Scientist: The target is an unannotated protein from an Actinomycetes bacterium, possibly a single domain of it.

Target sequence: MSEAGGYGWGMLRRLMLITIKNAPDGHADRMRERMSAAVDAVEGIRASTVHDALSVNNSPWTFVWETDFDDQAALDTYRDHPFHRDELIPLFTSIEFEAATAFMNVDA

Starting minibinder: RPPPEKIQIDVSNGAPTQTYALAGGASLSARVTRVDADELDVALTLRRADGKELARGTASLRAPYKPRRVPVRDARGRVVAEVEVSLV

The predicted pose of the binder on its target:
């Protein structure tokens, strides 16, 4: 008799460290807002959390962005989604940015 | 007969080279070069855990920067991985 309790469905987490350069006033606030909004805009995103990165130890980062996807199919949906294409991509490509990205499987 | 490995990475328009750790200690390196205002060239190199190069691929990302699936080929031209490259 197998025990069914307690085992959660896994999810796919993306952690992205981002630095931006030469952003006009208000642009970083718009980025933060639209990046956070992904959870409401795209089916299959469980959470989209943007943290301001602390300026300690000569850290170059502006944001830490954590996005939790249901699975690979949800990530595929996000990458082809009009929200990504029309709202996020232009915010990043209209300025200069650098990013470091990691993906991981996590227990939910 | 195993299918090609499917890998997804995000690249950026300001970073020169990024390396992504893969299962089993393998790695994928992406070198990004801005060709002009609307075009980024991406060169991909897949390596084994021991550092031996297995395969390469290249692609251009042009505005509006839709995700691109890039075949990564060994020395005989066989696709050993398909890498989806996106900005964010």

Colleague: All the structures and binding effects we discuss are computed, not measured.

Scientist: What does S12Q do, in a binder loop? The starting design has no reliable placement on the target, so the serine's contacts are unknown.

Colleague: The variant scores below the start. It can't be placed reliably either, so there are no contacts to explain why.

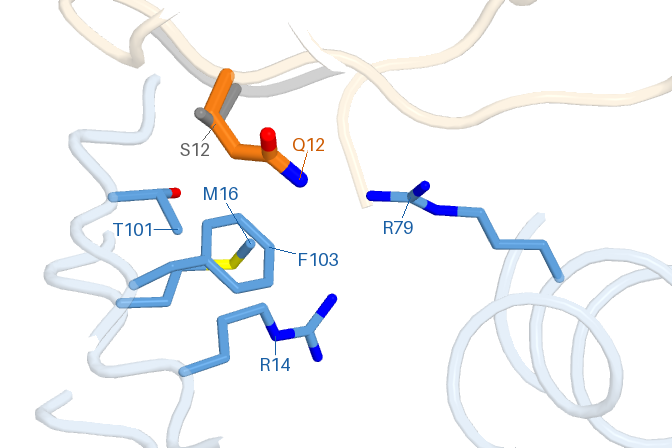
S12Q near target R14, M16, R79, T101 and F103, with the old binder overlaid on the new pose (old side chain gray, new orange, target blue). These views use one predicted model apiece and draw its polar contacts as dashes; the text follows the consensus of the predictions, so the two can differ.

Scientist: What about N13Q with P64N, both at loop positions with unknown contacts?

Colleague: Predicted affinity falls, so the start stays. The binding mode remains uncertain, and the edits' effects can't be separated.

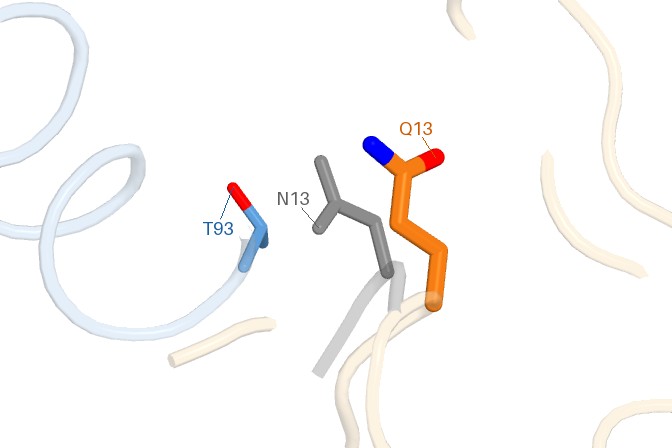
N13Q near target T93, with the old binder overlaid on the new pose.

Scientist: And N13R with Q18I in the second strand, again without known contacts?

Colleague: That pair is predicted to be harmful. The binder still has no settled position from which to read a cause.

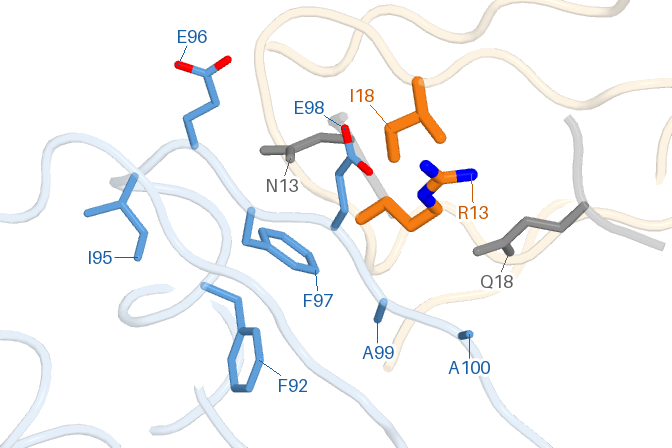
N13R and Q18I with target F92 and I95 through A100.

Scientist: Y65F removes the hydroxyl from a loop tyrosine whose partners are also unknown. What happens?

Colleague: Predicted affinity rises sharply, making this the best design so far. The binder now has a well-defined position, with F65 against target I89 and T93. That largely nonpolar helical patch probably suits a ring with no hydroxyl to bury.

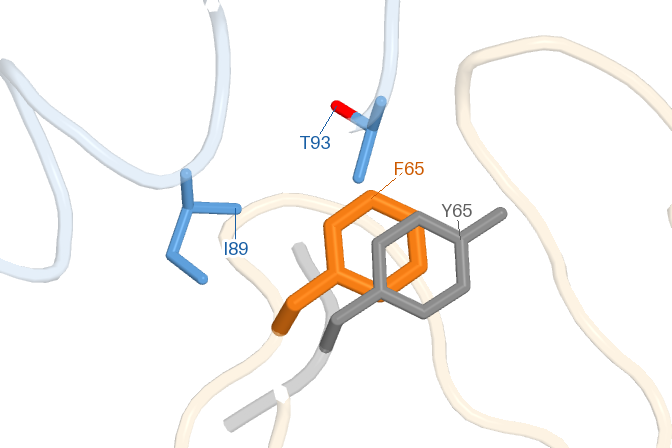
Y65F beside target I89 and T93.

Scientist: Keeping Y65F, what about V32S? This third-strand valine makes no consistent contact with the target.

Colleague: It scores below the best design so far. Serine stays off the interface too, although binder Q18 gains a hydrogen bond to the backbone of target A99. Valine favors strands, so the cost may lie in the binder's fold.

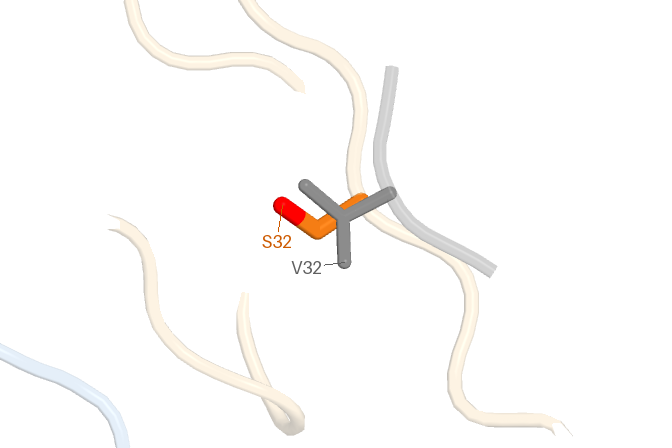
V32S, with no target residue close enough to draw.

Scientist: A21, in the second strand, also has no regular target partner. How does A21P fare?

Colleague: The modelled interface deteriorates. Proline finds no partner either, while binder S12 gains a hydrogen bond to the backbone of target A99 and binder L87 shifts from target F97 to I89. Lacking a backbone NH, proline may distort the strand.

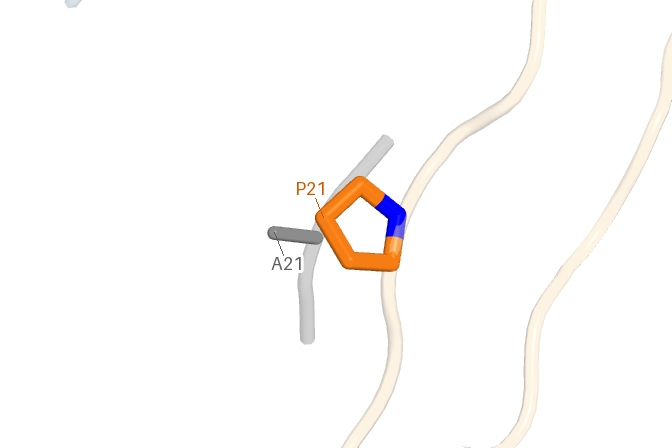
A21P, with no target residue in drawing range.

Scientist: What about N13R alone? The asparagine now rests against target F97 and hydrogen-bonds to the target backbone at I95 and F97.

Colleague: Predicted affinity falls steeply, and the binder's position becomes uncertain. A short amide probably fits that strand's backbone in a way that longer side chains can't, consistent with both earlier variants at this position.

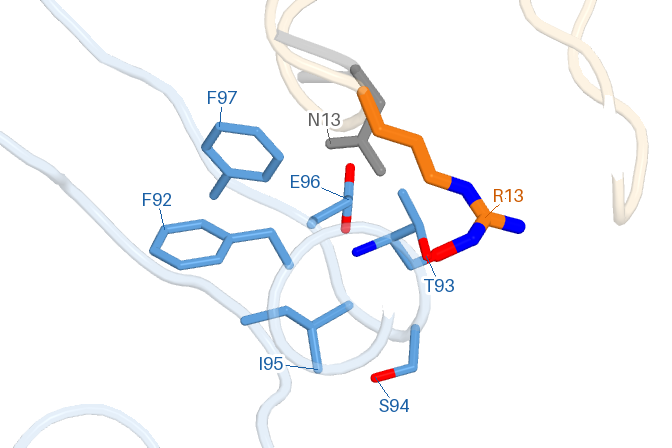
N13R with target F92 through F97.

Scientist: Take G14S with A15G, in the same loop. G14 shares a backbone hydrogen bond with target F97, and A15 lies against target E98.

Colleague: The modelled interface improves, and both edits are carried forward. S14 keeps the backbone bond and adds packing against target E96 and F97, while G15 only grazes E98. Binder S12 gains a hydrogen bond to the backbone of target A99. Extra packing and flexibility may seat the loop better, though neither edit can be credited alone.

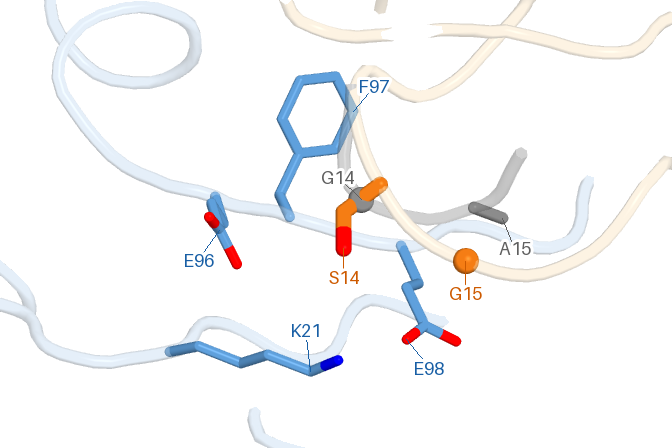
G14S and A15G with target K21, E96, F97 and E98.

Scientist: With that serine against target E96 and F97, what does S14H do?

Colleague: It scores far below the best design so far. Histidine keeps those contacts and reaches target K21, but binder R34 loses its hydrogen bond to the backbone of target T93, and binder P67 leaves target D80. The bulkier ring may shift the binder.

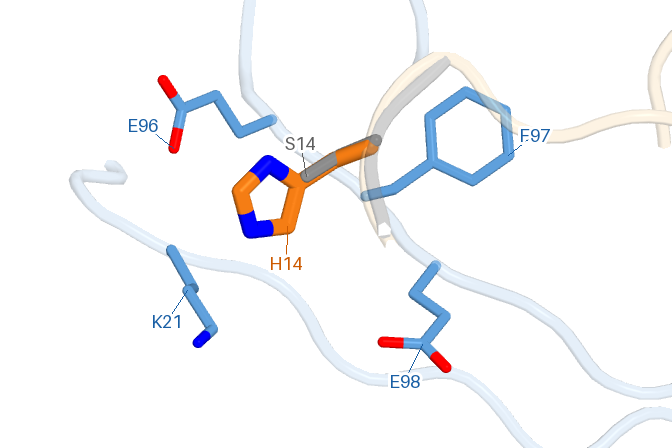
S14H with target K21, E96, F97 and E98.

Scientist: How about D10L with E84D? First-strand D10 forms a salt bridge with target R79, while seventh-strand E84 sits near the like charge of target D76.

Colleague: Together they are predicted to be very harmful, leaving no dependable binding mode. Leucine can't form the salt bridge, a plausible cause, though E84D may contribute.

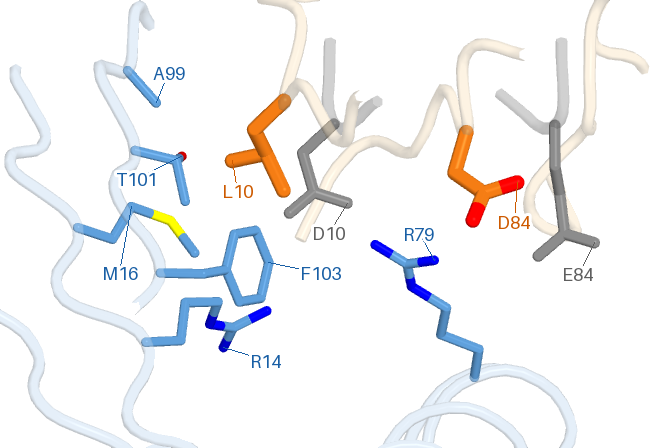
D10L and E84D with target R14, M16, R79, A99, T101 and F103.

Scientist: And G15A with S86L? G15 brushes target E98, and seventh-strand S86 lies against target R79.

Colleague: Predicted affinity drops a long way, and the binder can't be placed reliably. Leucine may crowd R79. Alanine at 15 allowed a defined position earlier, but it then had glycine at 14 beside it, so either edit could matter.

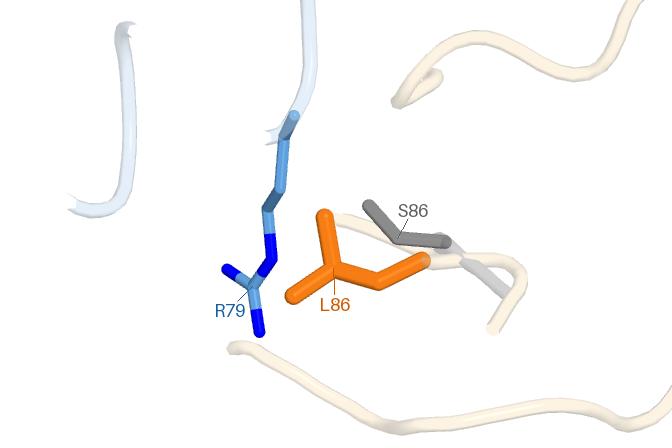
S86L near target R79, with the variant overlaid on the earlier design's pose.

Scientist: Binder Q18 hydrogen-bonds to the backbone of target A99, and binder P64 leans on target R85. What comes of Q18I with P64E?

Colleague: The modelled interface deteriorates badly. I18 makes no lasting target contact, E64 touches R85 without forming a salt bridge, and binder P67 leaves target D80. Losing the hydrogen bond or proline's rigidity could be responsible.

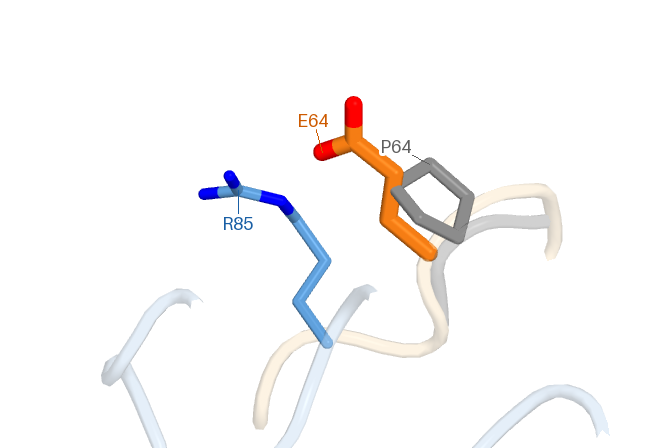
P64E beside target R85.

Scientist: What about G15K with V88I? G15 skims target E98. The binder's terminal V88 nestles against target M16, F92 and F97, its backbone hydrogen-bonded to target R14 and Y78.

Colleague: This variant scores far below the best design so far. Yet K15 settles against E98, and I88 adds packing with target L88 and I89 and a backbone hydrogen bond to target H84. The contacts don't explain the result.

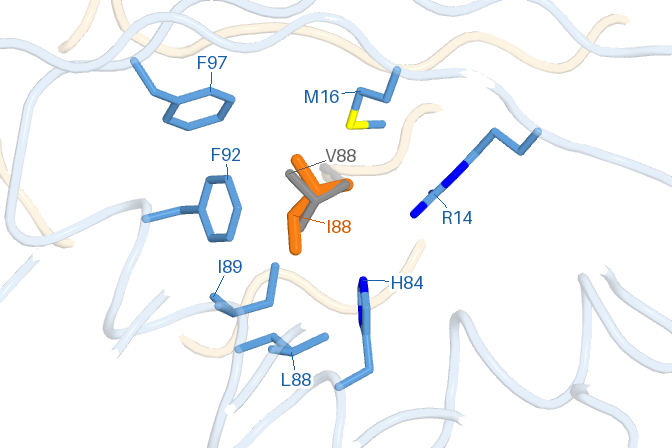
V88I among target R14, M16, H84, L88, I89, F92 and F97.

Scientist: Next door, binder L87 touches target F97, and its backbone hydrogen-bonds to target H84. What does L87S do?

Colleague: There is a large fall in predicted affinity, and the placement becomes unreliable. Serine could make the same backbone bond, so the loss of leucine's hydrophobic bulk is the likelier cause.

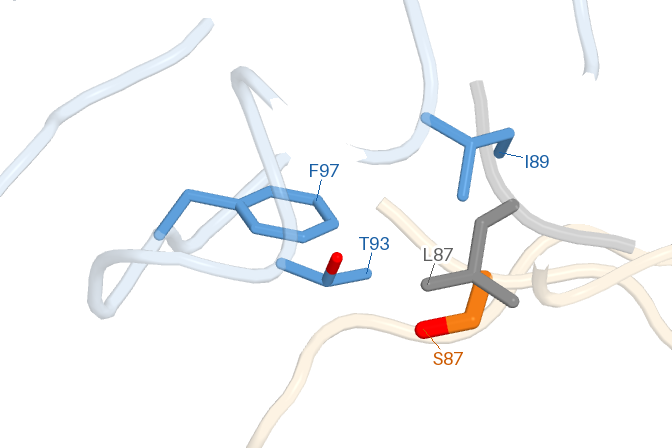
L87S near target I89, T93 and F97, with the variant overlaid on the earlier design's pose.

Scientist: Consider Q8M with R34L. First-strand Q8 hydrogen-bonds to target Q72, D76 and R79, and third-strand R34 to the backbone of target T93.

Colleague: The pair is predicted to be strongly harmful. M8 only grazes target Q72, L75 and R79, and L34 has no consistent partner. Binder N13 gains contact with target E96, but binder P67 leaves target D80 and binder L87 loses its bond to target H84. Nonpolar side chains probably suit one or both sites poorly.

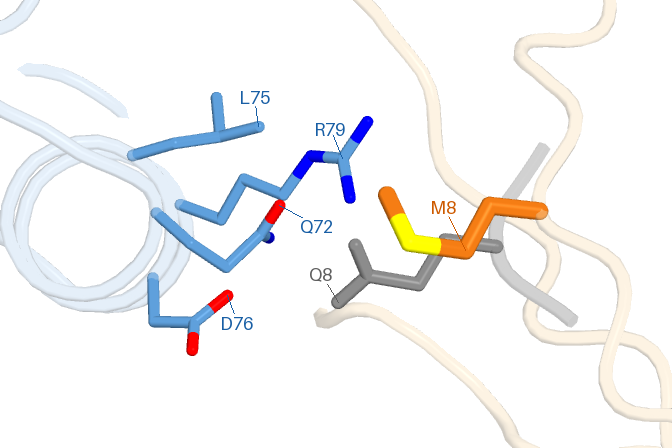
Q8M with target Q72, L75, D76 and R79.

Scientist: And Q8N with G15H, starting from those same glutamine bonds and glycine's light touch on target E98?

Colleague: Predicted affinity falls heavily, with no trustworthy binding mode. Asparagine may be too short to reach the target helix, or histidine may crowd the binder loop.

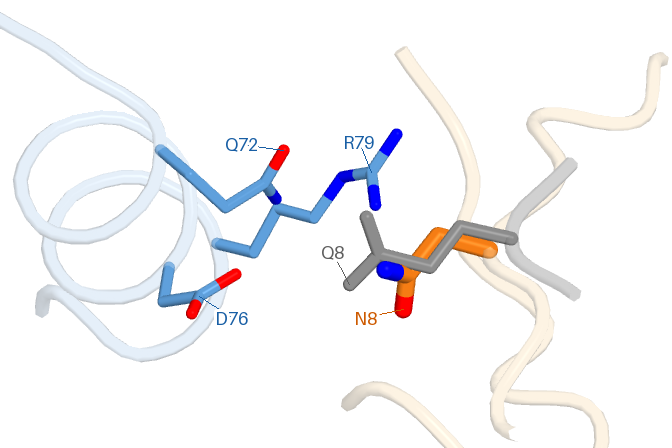
Q8N with target Q72, D76 and R79.

Scientist: Binder S12 lies against target F97 and E98 and hydrogen-bonds to the backbone of target A99. What happens with S12G?

Colleague: It scores above the best design so far and is kept. Glycine only skims those residues, binder Q8 loses its bonds to target D76 and R79, and binder P67 leaves target D80, while binder D10 gains contact with target T101. A smaller, more flexible residue may let the neighboring strand settle, which would fit the poorer showing of S12Q. The result also cautions against blaming earlier declines on the lost D80 contact.

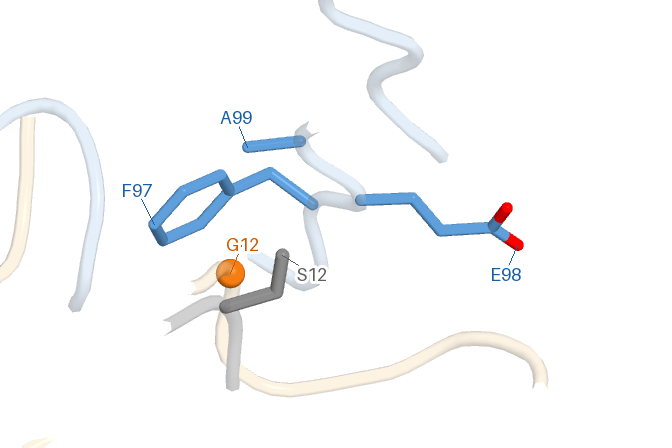
S12G with target F97, E98 and A99.

Scientist: Which design is best overall?

Colleague: The one carrying S12G, G14S, A15G and Y65F. It scores far above the start and has a confidently predicted interface.

Final sequence: RPPPEKIQIDVGNSGPTQTYALAGGASLSARVTRVDADELDVALTLRRADGKELARGTASLRAPFKPRRVPVRDARGRVVAEVEVSLV

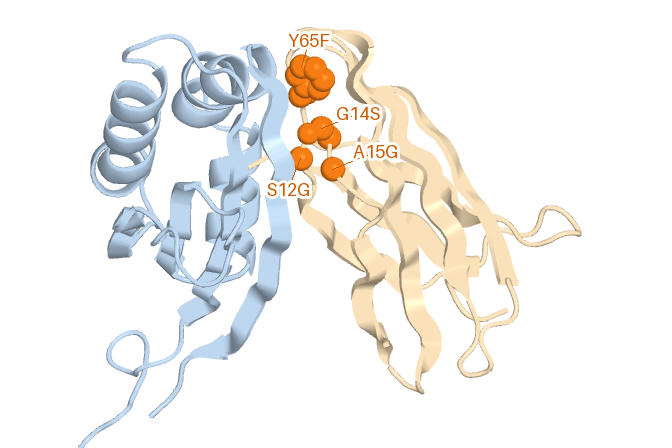
The final complex, with the target pale blue, the binder pale orange and side chains that differ from the start as orange spheres.

Scientist: So what does this target want from a binder?

Colleague: The predictions favor hydrophobic side chains on its nonpolar patch: binder F65 against target I89 and T93, binder L87 against I89, and binder V88 against target F92 and F97. Single edits support phenylalanine over tyrosine at 65 and leucine over serine at 87.

Along the target strand from I95 to A99, they favor a loop of small residues, with binder N13 and S14 hydrogen-bonding to the target backbone and glycines at 12 and 15. Polar contacts complete the modelled interface: binder D10 forms salt bridges with target R14 and R79, binder Q8 bonds to target Q72, and binder R34 to the backbone of target T93. Those positions changed only in paired edits, so their individual importance is less certain.

The predictions disfavor bulky residues at binder positions 12 to 15, nonpolar replacements for the polar contacts, and strand-weakening edits even away from the interface.